Designing a minibinder against a fish PB1 domain

An isoleucine sits on a β-strand of the target, its greasy side chain set among methionines, a leucine and several charged residues, with a helix close by. This patch belongs to a PB1 domain-containing protein from Percomorphaceae, a large group of fishes.

The target sequence is: MHTAGMLASNGSIMDLDSELVKIKAHYRGDMLIADLAATVNFVELREEVRKMCSVAKQQPITLKWIDDEGDPCTISSQMELEEAFRIYNRTKRSGLLLHVFPSIPERPGMPCPGEDSE

The starting design, a minibinder of 73 residues, is: SIFIDILRDEGVRVLRVYRTRDPNIVVAVGRMPPLNPGRRYIYVVIREVIGGRDYYTLRRYNYSERLLRRLLQ

Here is the predicted structure of the unmutated complex.
């Protein structure tokens, strides 16, 4: 027990409530909300969001979020999820808002000329 | 309540809250000032427990007395 954590309360003792992250999934006009473990990884998160949205297991999804500058960003890897969590942990928002889109299962290979020209 | 917290977290100015026959479903009337400051909406918040975890769905509808009555049956 880390009750001696008064000496190390700066981060040595985890409150059960502090171990959760609120995930908000916007999908087809609905907002779906669940608390997940703060240690959730990208694969787990994507599958939980799929369950939240009742998306078929064979239907891939794309996750996007809006950063603190108002720009849409994709979460497609563990590294991108960690960046999103870092930014959301800096803000006083109550959860991570994800916009959920069904993705095309097959890759057509047709590039979009104007995409990502920032 | 957690239902009201969800609504307020999404920016809803809650005017009225109704419990339904299903304790997992709450209906509310509210305004969304940043979007349409004078316009009322009906919100439905639905709780489901799947695999021991709570999931909440929030839906918004344009205000209608007929819809409100039907939701509260």
């Amino acid at each position: 027990m880390h009750t001696a954590g008064m000496l190390a309360s700066n981060g040595s003792i985890m409150d059960l409530d502090s171990e959760l992250v609120k995930i908000k999934a916007h999908y087809r006009g609905d907002m779906l909300i669940a608390d997940l473990a703060a240690t959730v990884n990208f694969v787990e998160l994507r599958e939980e969001v799929r369950k939240m949205c009742s998306v078929a297991k064979q239907q891939p999804i794309t996750l996007k979020w809006i950063d603190d500058e108002g720009d849409p960003c994709t979460i497609s890897s563990q590294m991108e999820l960690e960046e999103a969590f870092r930014i959301y942990n800096r803000t006083k928002r109550s959860g991570l808002l994800l916009h959920v889109f069904p993705s095309i299962p097959e890759r057509p290979g047709m590039p979009c000329p104007g995409e990502d020209s920032e | 309540s957690i239902f009201i917290d969800i609504l307020r977290d999404e920016g809803v100015r809650v005017l009225r809250v109704y419990r339904t026959r299903d304790p997992n479903i709450v209906v509310a009337v509210g305004r969304m000032p940043p979007l349409n400051p004078g316009r009322r909406y009906i919100y439905v918040v639905i709780r489901e427990v799947i695999g021991g975890r709570d999931y909440y769905t929030l839906r918004r509808y344009n205000y209608s007395e007929r819809l409100l009555r039907r939701l509260l049956q």

Every structure here is a prediction, and each effect on binding is a computer's judgement of the modelled interface, with nothing measured. Each candidate carries a change to the template, meaning the best design so far, and is compared with it. All changes are to the binder. The starting design is the first template, and it has no reliably modelled position on the target.

Candidate 1. D9→E is predicted to diminish binding. Position 9 lies in the binder's first helix, and glutamate keeps the negative charge while extending it by a methylene group. Neither version settles convincingly on the target, so no contacts can explain the difference. The template keeps D9.

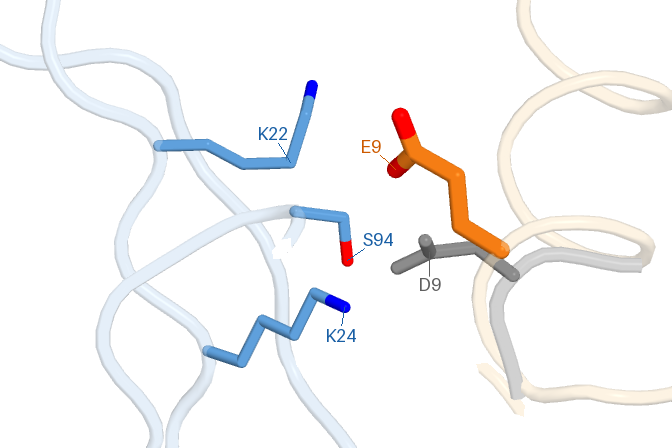
D9→E is shown near target K22, K24 and S94, with the old side chain gray, the new one orange and target residues blue, as in all the close-ups. These views use one predicted model apiece and draw its polar contacts as dashes; a bond that most other predictions lack is treated as absent in the text.

Candidate 2. With Y56→W, in the binder's fourth strand, predicted binding gets a boost. The tyrosine version has no dependable placement, but the tryptophan version does. W56 forms a backbone-to-backbone hydrogen bond with target I33, as paired β-strands do, and rests against the I33 side chain. The broader indole ring probably covers this hydrophobic residue better and helps hold the strands in register. This candidate becomes the template.

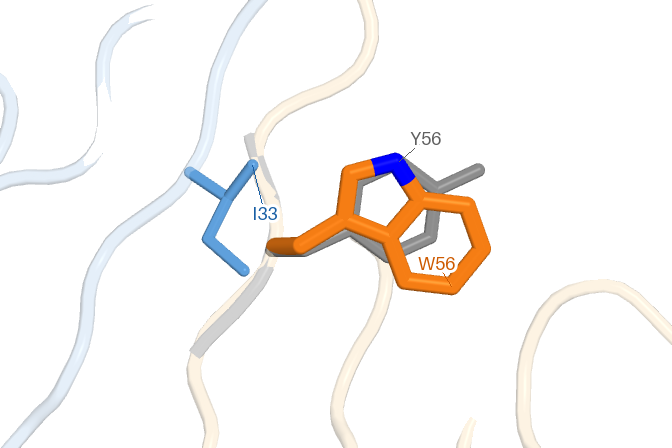
Y56→W is shown with target I33.

Candidate 3. I6→Q, in the first helix, is expected to boost binding. Isoleucine and glutamine both only graze target I33, so position 6 itself offers little explanation. The new contact is elsewhere: binder L58 now lies against I33. The polar side chain may let the helix and strand settle a little differently around that residue. The template now carries I6→Q/Y56→W.

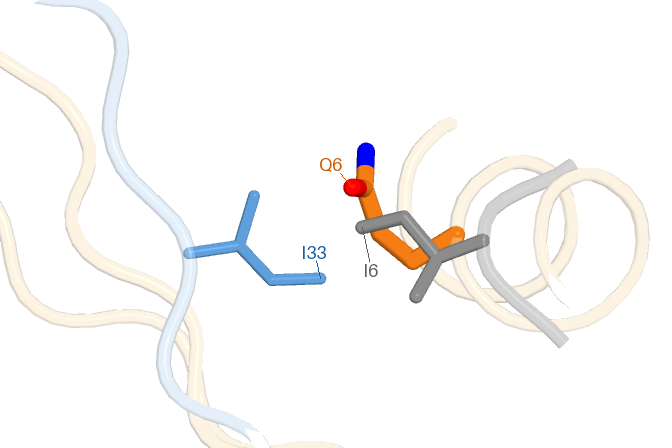
I6→Q is shown with target I33.

Candidate 4. The change R53→H is predicted to diminish binding sharply. From the fourth strand, the template's arginine donates a hydrogen bond to the backbone of target D35, whereas histidine makes no lasting contact with the target. It is shorter and usually uncharged, and probably cannot span the gap that arginine's flexible chain crosses. R53 stays.

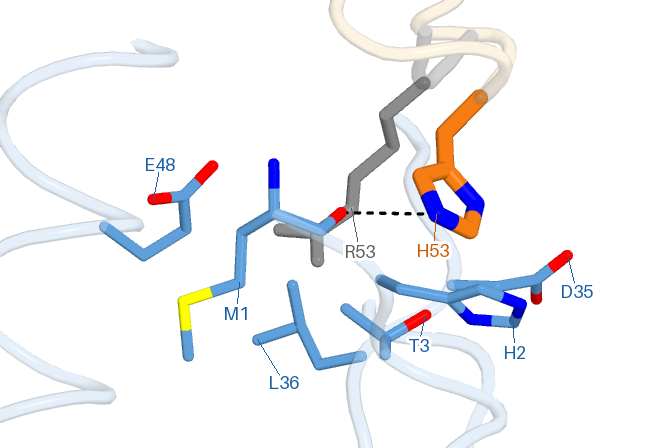
R53→H is shown with target M1, H2, T3, D35, L36 and E48.

Candidate 5. Predicted binding is greatly diminished by T57→I. The template's threonine, also in the fourth strand, nestles against target D30 and L32; with isoleucine, the binder can no longer be placed reliably. Both residues branch at the β-carbon and suit strands, but isoleucine is larger and has no hydroxyl. A wholly nonpolar group may be a poor neighbour for the charged D30. The change is dropped.

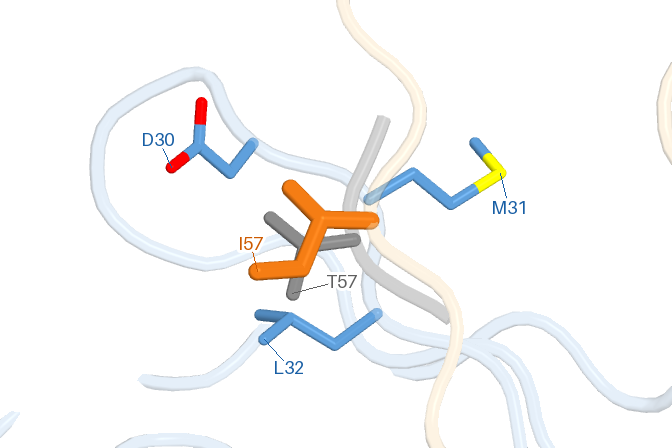
T57→I is shown with target D30, M31 and L32.

Candidate 6. E10→H, in the first helix, greatly diminishes binding in the prediction. E10 forms a salt bridge with target K24, and the histidine version has no well-defined position on the target. Histidine has no negative charge to offer the lysine, which suggests that this ion pair helps anchor the helix. The template keeps E10.

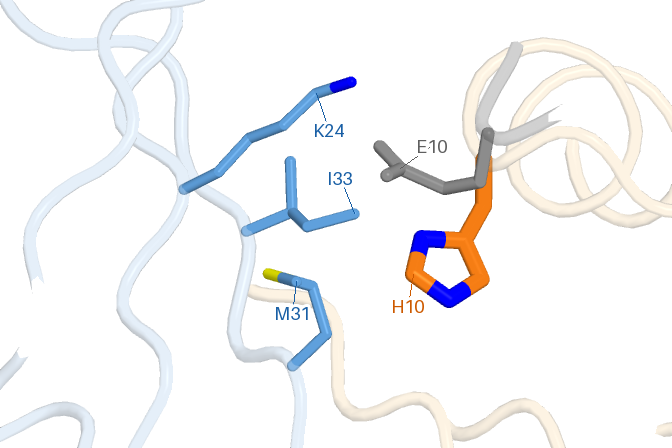
E10→H is shown with target K24, M31 and I33.

Candidate 7. For L58→M, the prediction is much diminished binding. L58, in the fourth strand, hydrogen-bonds through its backbone to the backbone of target M31 and sets its side chain against target I33. With methionine, the arrangement of the complex becomes uncertain. Methionine is hydrophobic too, but unbranched and more flexible, so the fit probably depends on leucine's particular shape. L58 remains.

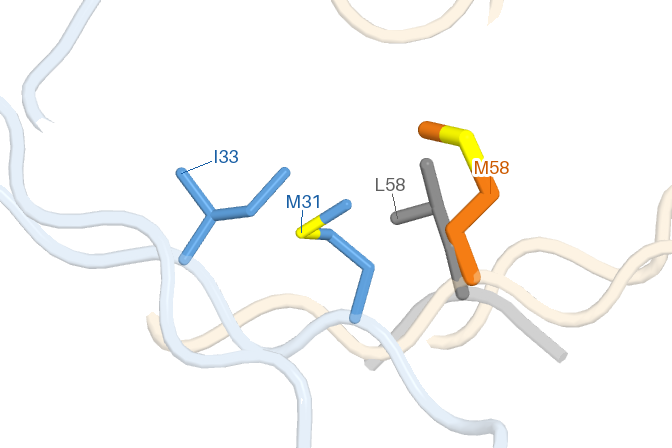
L58→M is shown with target M31 and I33.

Candidate 8. E10→Q is predicted to diminish binding by a wide margin. Glutamine still reaches target K24, but a neutral hydrogen bond replaces the salt bridge. Because the two side chains are almost the same size and shape, the comparison points to charge as the valuable property. The template is unchanged.

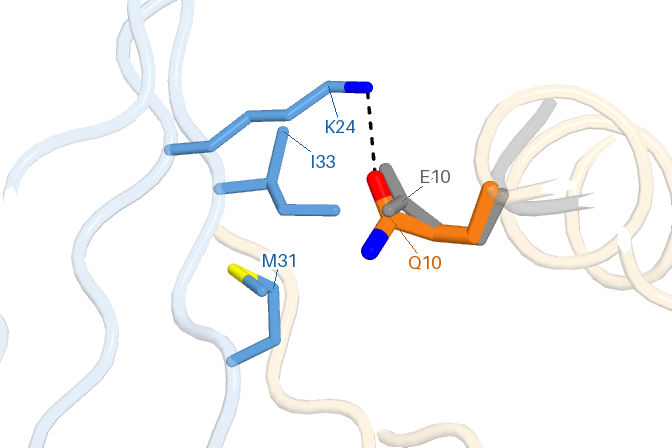
E10→Q is shown with target K24, M31 and I33.

Candidate 9. W56→V leaves modelled binding heavily diminished. Tryptophan provides both backbone pairing and side-chain contact with target I33, while the valine version finds no trustworthy placement. Valine favors strands and has the same backbone hydrogen-bonding groups, but that is apparently not enough. Together with the original tyrosine, it suggests that the broad surface of the indole is what secures this spot. W56 is retained.

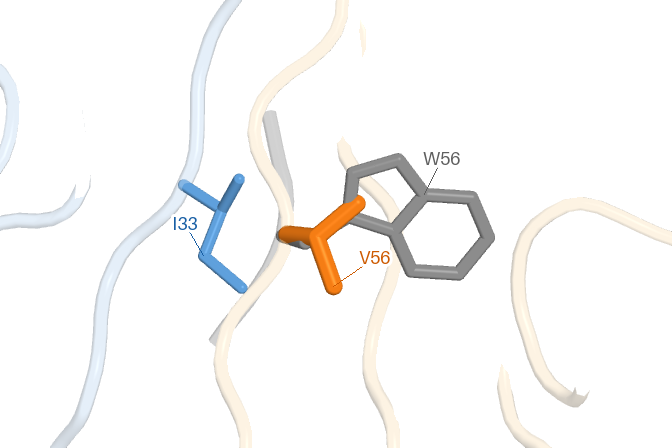
W56→V is shown with target I33.

Candidate 10. Y55→W, in the fourth strand, is expected to diminish binding severely. Y55 touches A34 on the target strand and E48 and M52 on the target helix, and it also hydrogen-bonds to target E48. With tryptophan, no reliable complex emerges. The larger ring may not fit between strand and helix, and it lacks tyrosine's hydroxyl. The enlargement favored at position 56 does not transfer to its neighbour, whose side chain points the other way from the strand. Y55 stays.

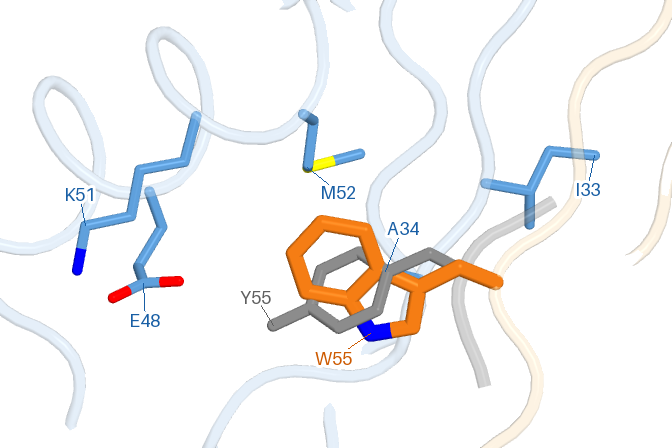
Y55→W is shown with target I33, A34, E48, K51 and M52.

Candidate 11. Putting in Y55→D also greatly diminishes predicted binding. In place of tyrosine's contacts with target A34, E48 and M52, the aspartate forms a salt bridge with target K64 and touches target P72, because the binder now docks in a different way. In the original site, aspartate would offer little nonpolar surface and bring a negative charge near target E48. The new salt bridge belongs to a less favored arrangement, and the change is discarded.

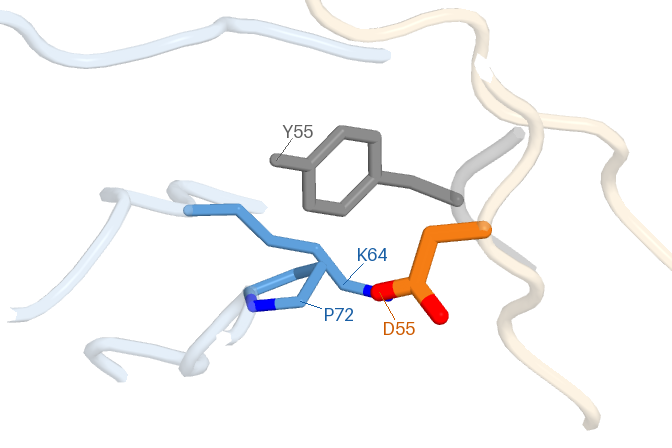
Y55→D is shown with target K64 and P72, with the old binder laid onto the new pose.

Candidate 12. E10→K is predicted to diminish binding strongly. The salt bridge to target K24 is gone, and the binder has no secure placement. Lysine would set one positive charge against another, although repulsion need not be the whole cause, since histidine and glutamine also fare badly here. What all three lack is the carboxylate. The template keeps its glutamate.

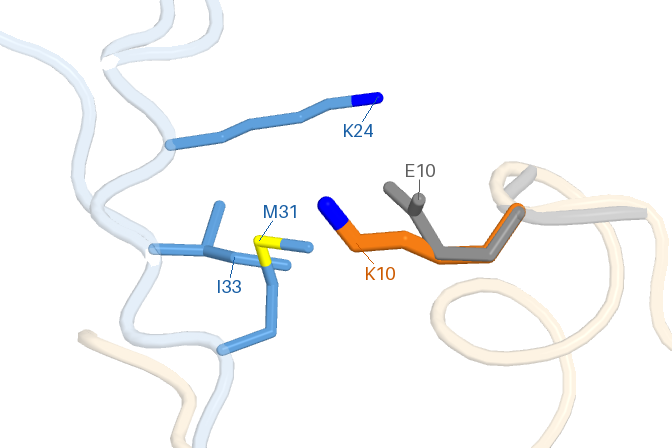
E10→K is shown with target K24, M31 and I33, with the variant laid onto the earlier design's pose.

Candidate 13. With D9→Y, binding is computed to be much diminished. In the current template, D9 forms a salt bridge with target K24 and a hydrogen bond with target S94. Tyrosine puts a bulky neutral ring in this polar spot, and the docking becomes uncertain. Since glutamate was also disfavored in the starting design, the position seems to want a short side chain as well as an acidic one. D9 remains.

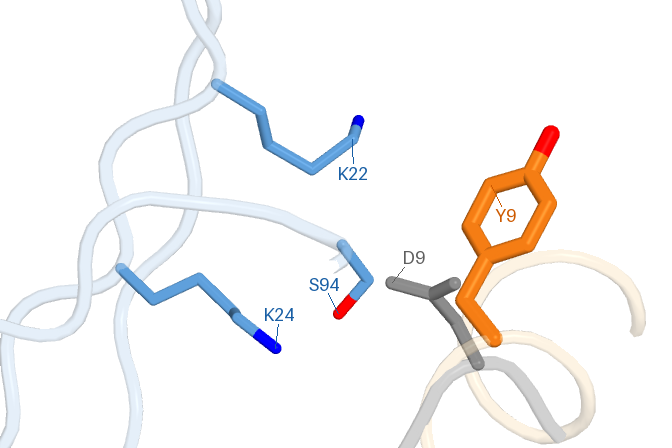
D9→Y is shown with target K22, K24 and S94.

Candidate 14. L58→V brings a large predicted drop in binding. The backbone hydrogen bond with target M31 survives, but the side-chain contact with target I33 disappears, probably because valine is too short. Strand pairing alone thus seems insufficient. Of the residues tried here, leucine appears to combine reach and branching best, and it stays in the template.

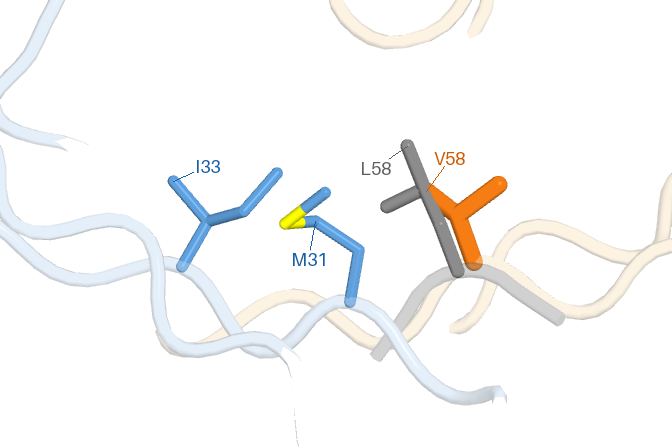
L58→V is shown with target M31 and I33.

Candidate 15. E48→R, in the binder's third strand, is predicted to boost binding greatly. The binder's glutamate has no persistent target contact, whereas arginine hydrogen-bonds to the backbones of target K51 and M52 and to target S54 in the following loop. This is the C-terminal end of a helix, where free carbonyl groups welcome a positively charged donor, so arginine probably acts as a cap. Other contacts shift as well. Binder D9 leaves target K24 and S94 for a salt bridge with target K22, binder E10 comes to lie against target I33, and binder Y55 trades its close packing with target E48 for target K51. The template now carries I6→Q/E48→R/Y56→W.

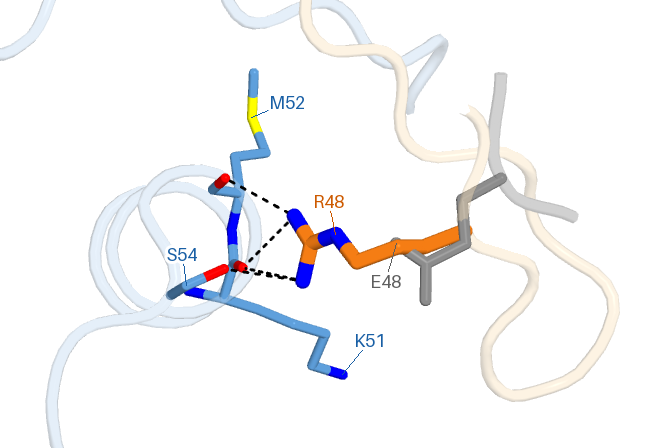
Binder E48→R is shown with target K51, M52 and S54.

Candidate 16. Modelled binding is sharply diminished by T57→V. Valine touches target D30 and L32 just as threonine does, but binder R48 loses its hydrogen bond to the backbone of target K51. The local contacts do not explain that distant loss. Valine is close to threonine in size, with a methyl in place of the hydroxyl, so this result and the isoleucine one both suggest that the hydroxyl matters. T57 is kept.

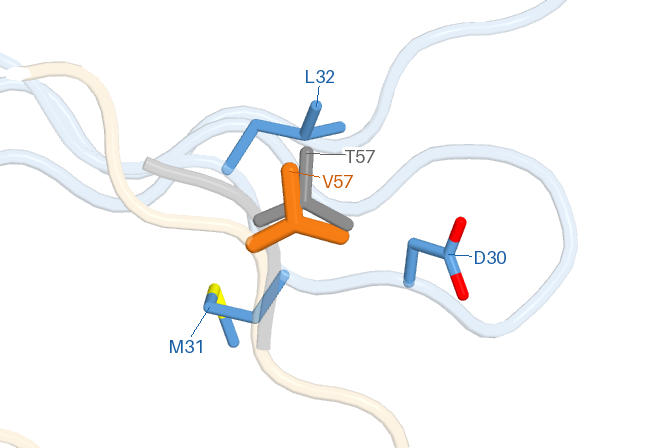
T57→V is shown with target D30, M31 and L32.

Candidate 17. R59→K, in the fourth strand, is predicted to leave binding about the same. Like arginine, lysine lies alongside target D30 and forms a salt bridge with it. A long, positively charged side chain seems sufficient here, with no special need for the guanidinium group. As there is no clear gain, the template keeps R59.

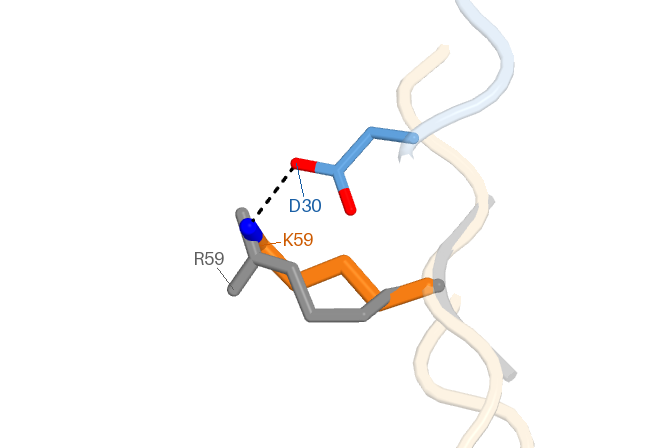
R59→K is shown with target D30.

Candidate 18. E10→Q, now made in the template that contains R48, again greatly diminishes predicted binding. Glutamate forms a salt bridge with target K24 and touches target I33; glutamine instead lies against K24 and hydrogen-bonds to it. Binder D9 switches its salt bridge from target K22 to K24, which leaves K22 without that partner. Even with the arginine in place, the interface appears to need an acid for each lysine. E10 stays.

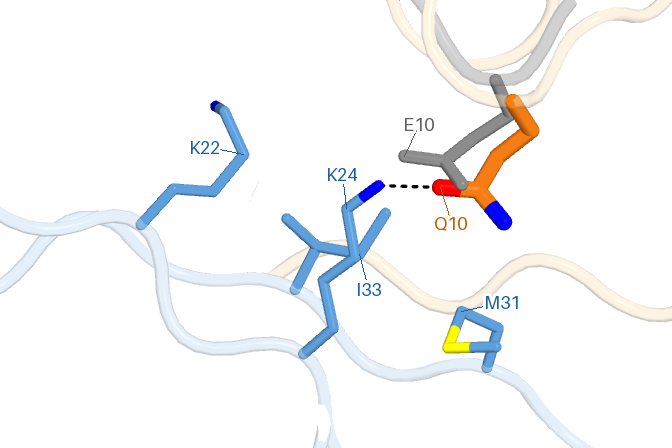
E10→Q is shown with target K22, K24, M31 and I33.

Candidate 19. D54→E, in the fourth strand, is expected to diminish binding. Either acid only brushes target I33 and A34, but with glutamate, binder R48 loses its hydrogen bond to the backbone of target K51. The longer side chain may subtly shift the binder's strands, though its own contacts do not show how. The change is not carried forward.

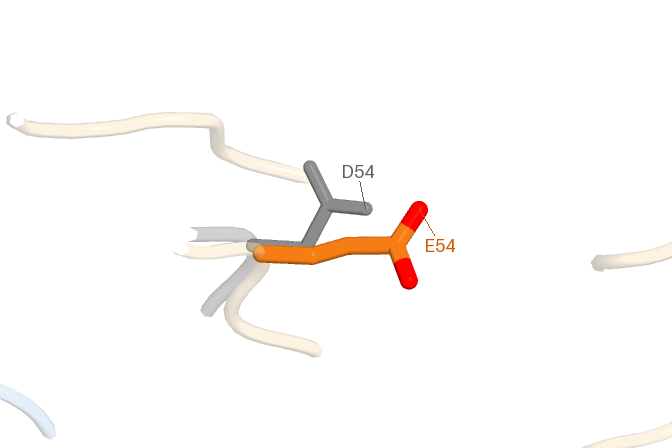
D54→E is shown, with no target residue close enough to be drawn.

The best design overall is candidate 15, which carries I6→Q/E48→R/Y56→W. It has a confidently modelled interface and is predicted to bind far better than the starting design.

Its sequence is: SIFIDQLRDEGVRVLRVYRTRDPNIVVAVGRMPPLNPGRRYIYVVIRRVIGGRDYWTLRRYNYSERLLRRLLQ

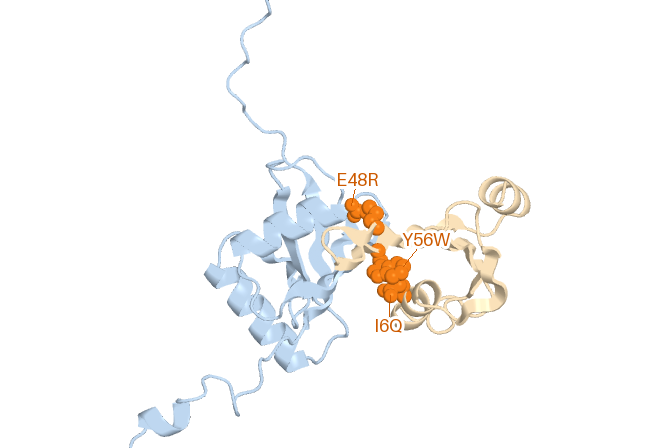
The whole final complex is shown with the target pale blue, the binder pale orange and the side chains that differ from the start as orange spheres.

For this target, the predictions favor a binder strand that pairs with the backbone of target M31 and I33 and covers the I33 side chain. That calls for a large aromatic at binder position 56, tryptophan being the best tried, and leucine at 58. On the strand's other face, they favor tyrosine at 55, which fits against target A34, K51 and M52 and hydrogen-bonds to target E48, and the small, hydroxyl-bearing threonine at 57, beside target D30 and L32. Binder I50 adds a nonpolar contact with target K51, although no candidate tests it.

Around this core, the predictions favor well-placed charges. Aspartate at binder position 9 and glutamate at 10 meet target K22 and K24. Arginine at binder position 48 reaches the end of the target helix at K51, M52 and S54, while arginine at 53 bonds to the backbone of target D35, touches target L36 and forms a salt bridge with target E48. Either arginine or lysine at 59 serves target D30. At the margins, glutamine is preferred to isoleucine at binder position 6, and aspartate to glutamate at 54.

The changes to avoid, by these predictions, are removing the acids at binder positions 9 and 10, putting a shorter side chain at 53, 56 or 58, making 57 wholly nonpolar, and replacing the tyrosine at 55 with a bulkier ring or an acid. Even conservative swaps, such as leucine to methionine or threonine to valine, are predicted to cost a great deal of binding where the two strands meet.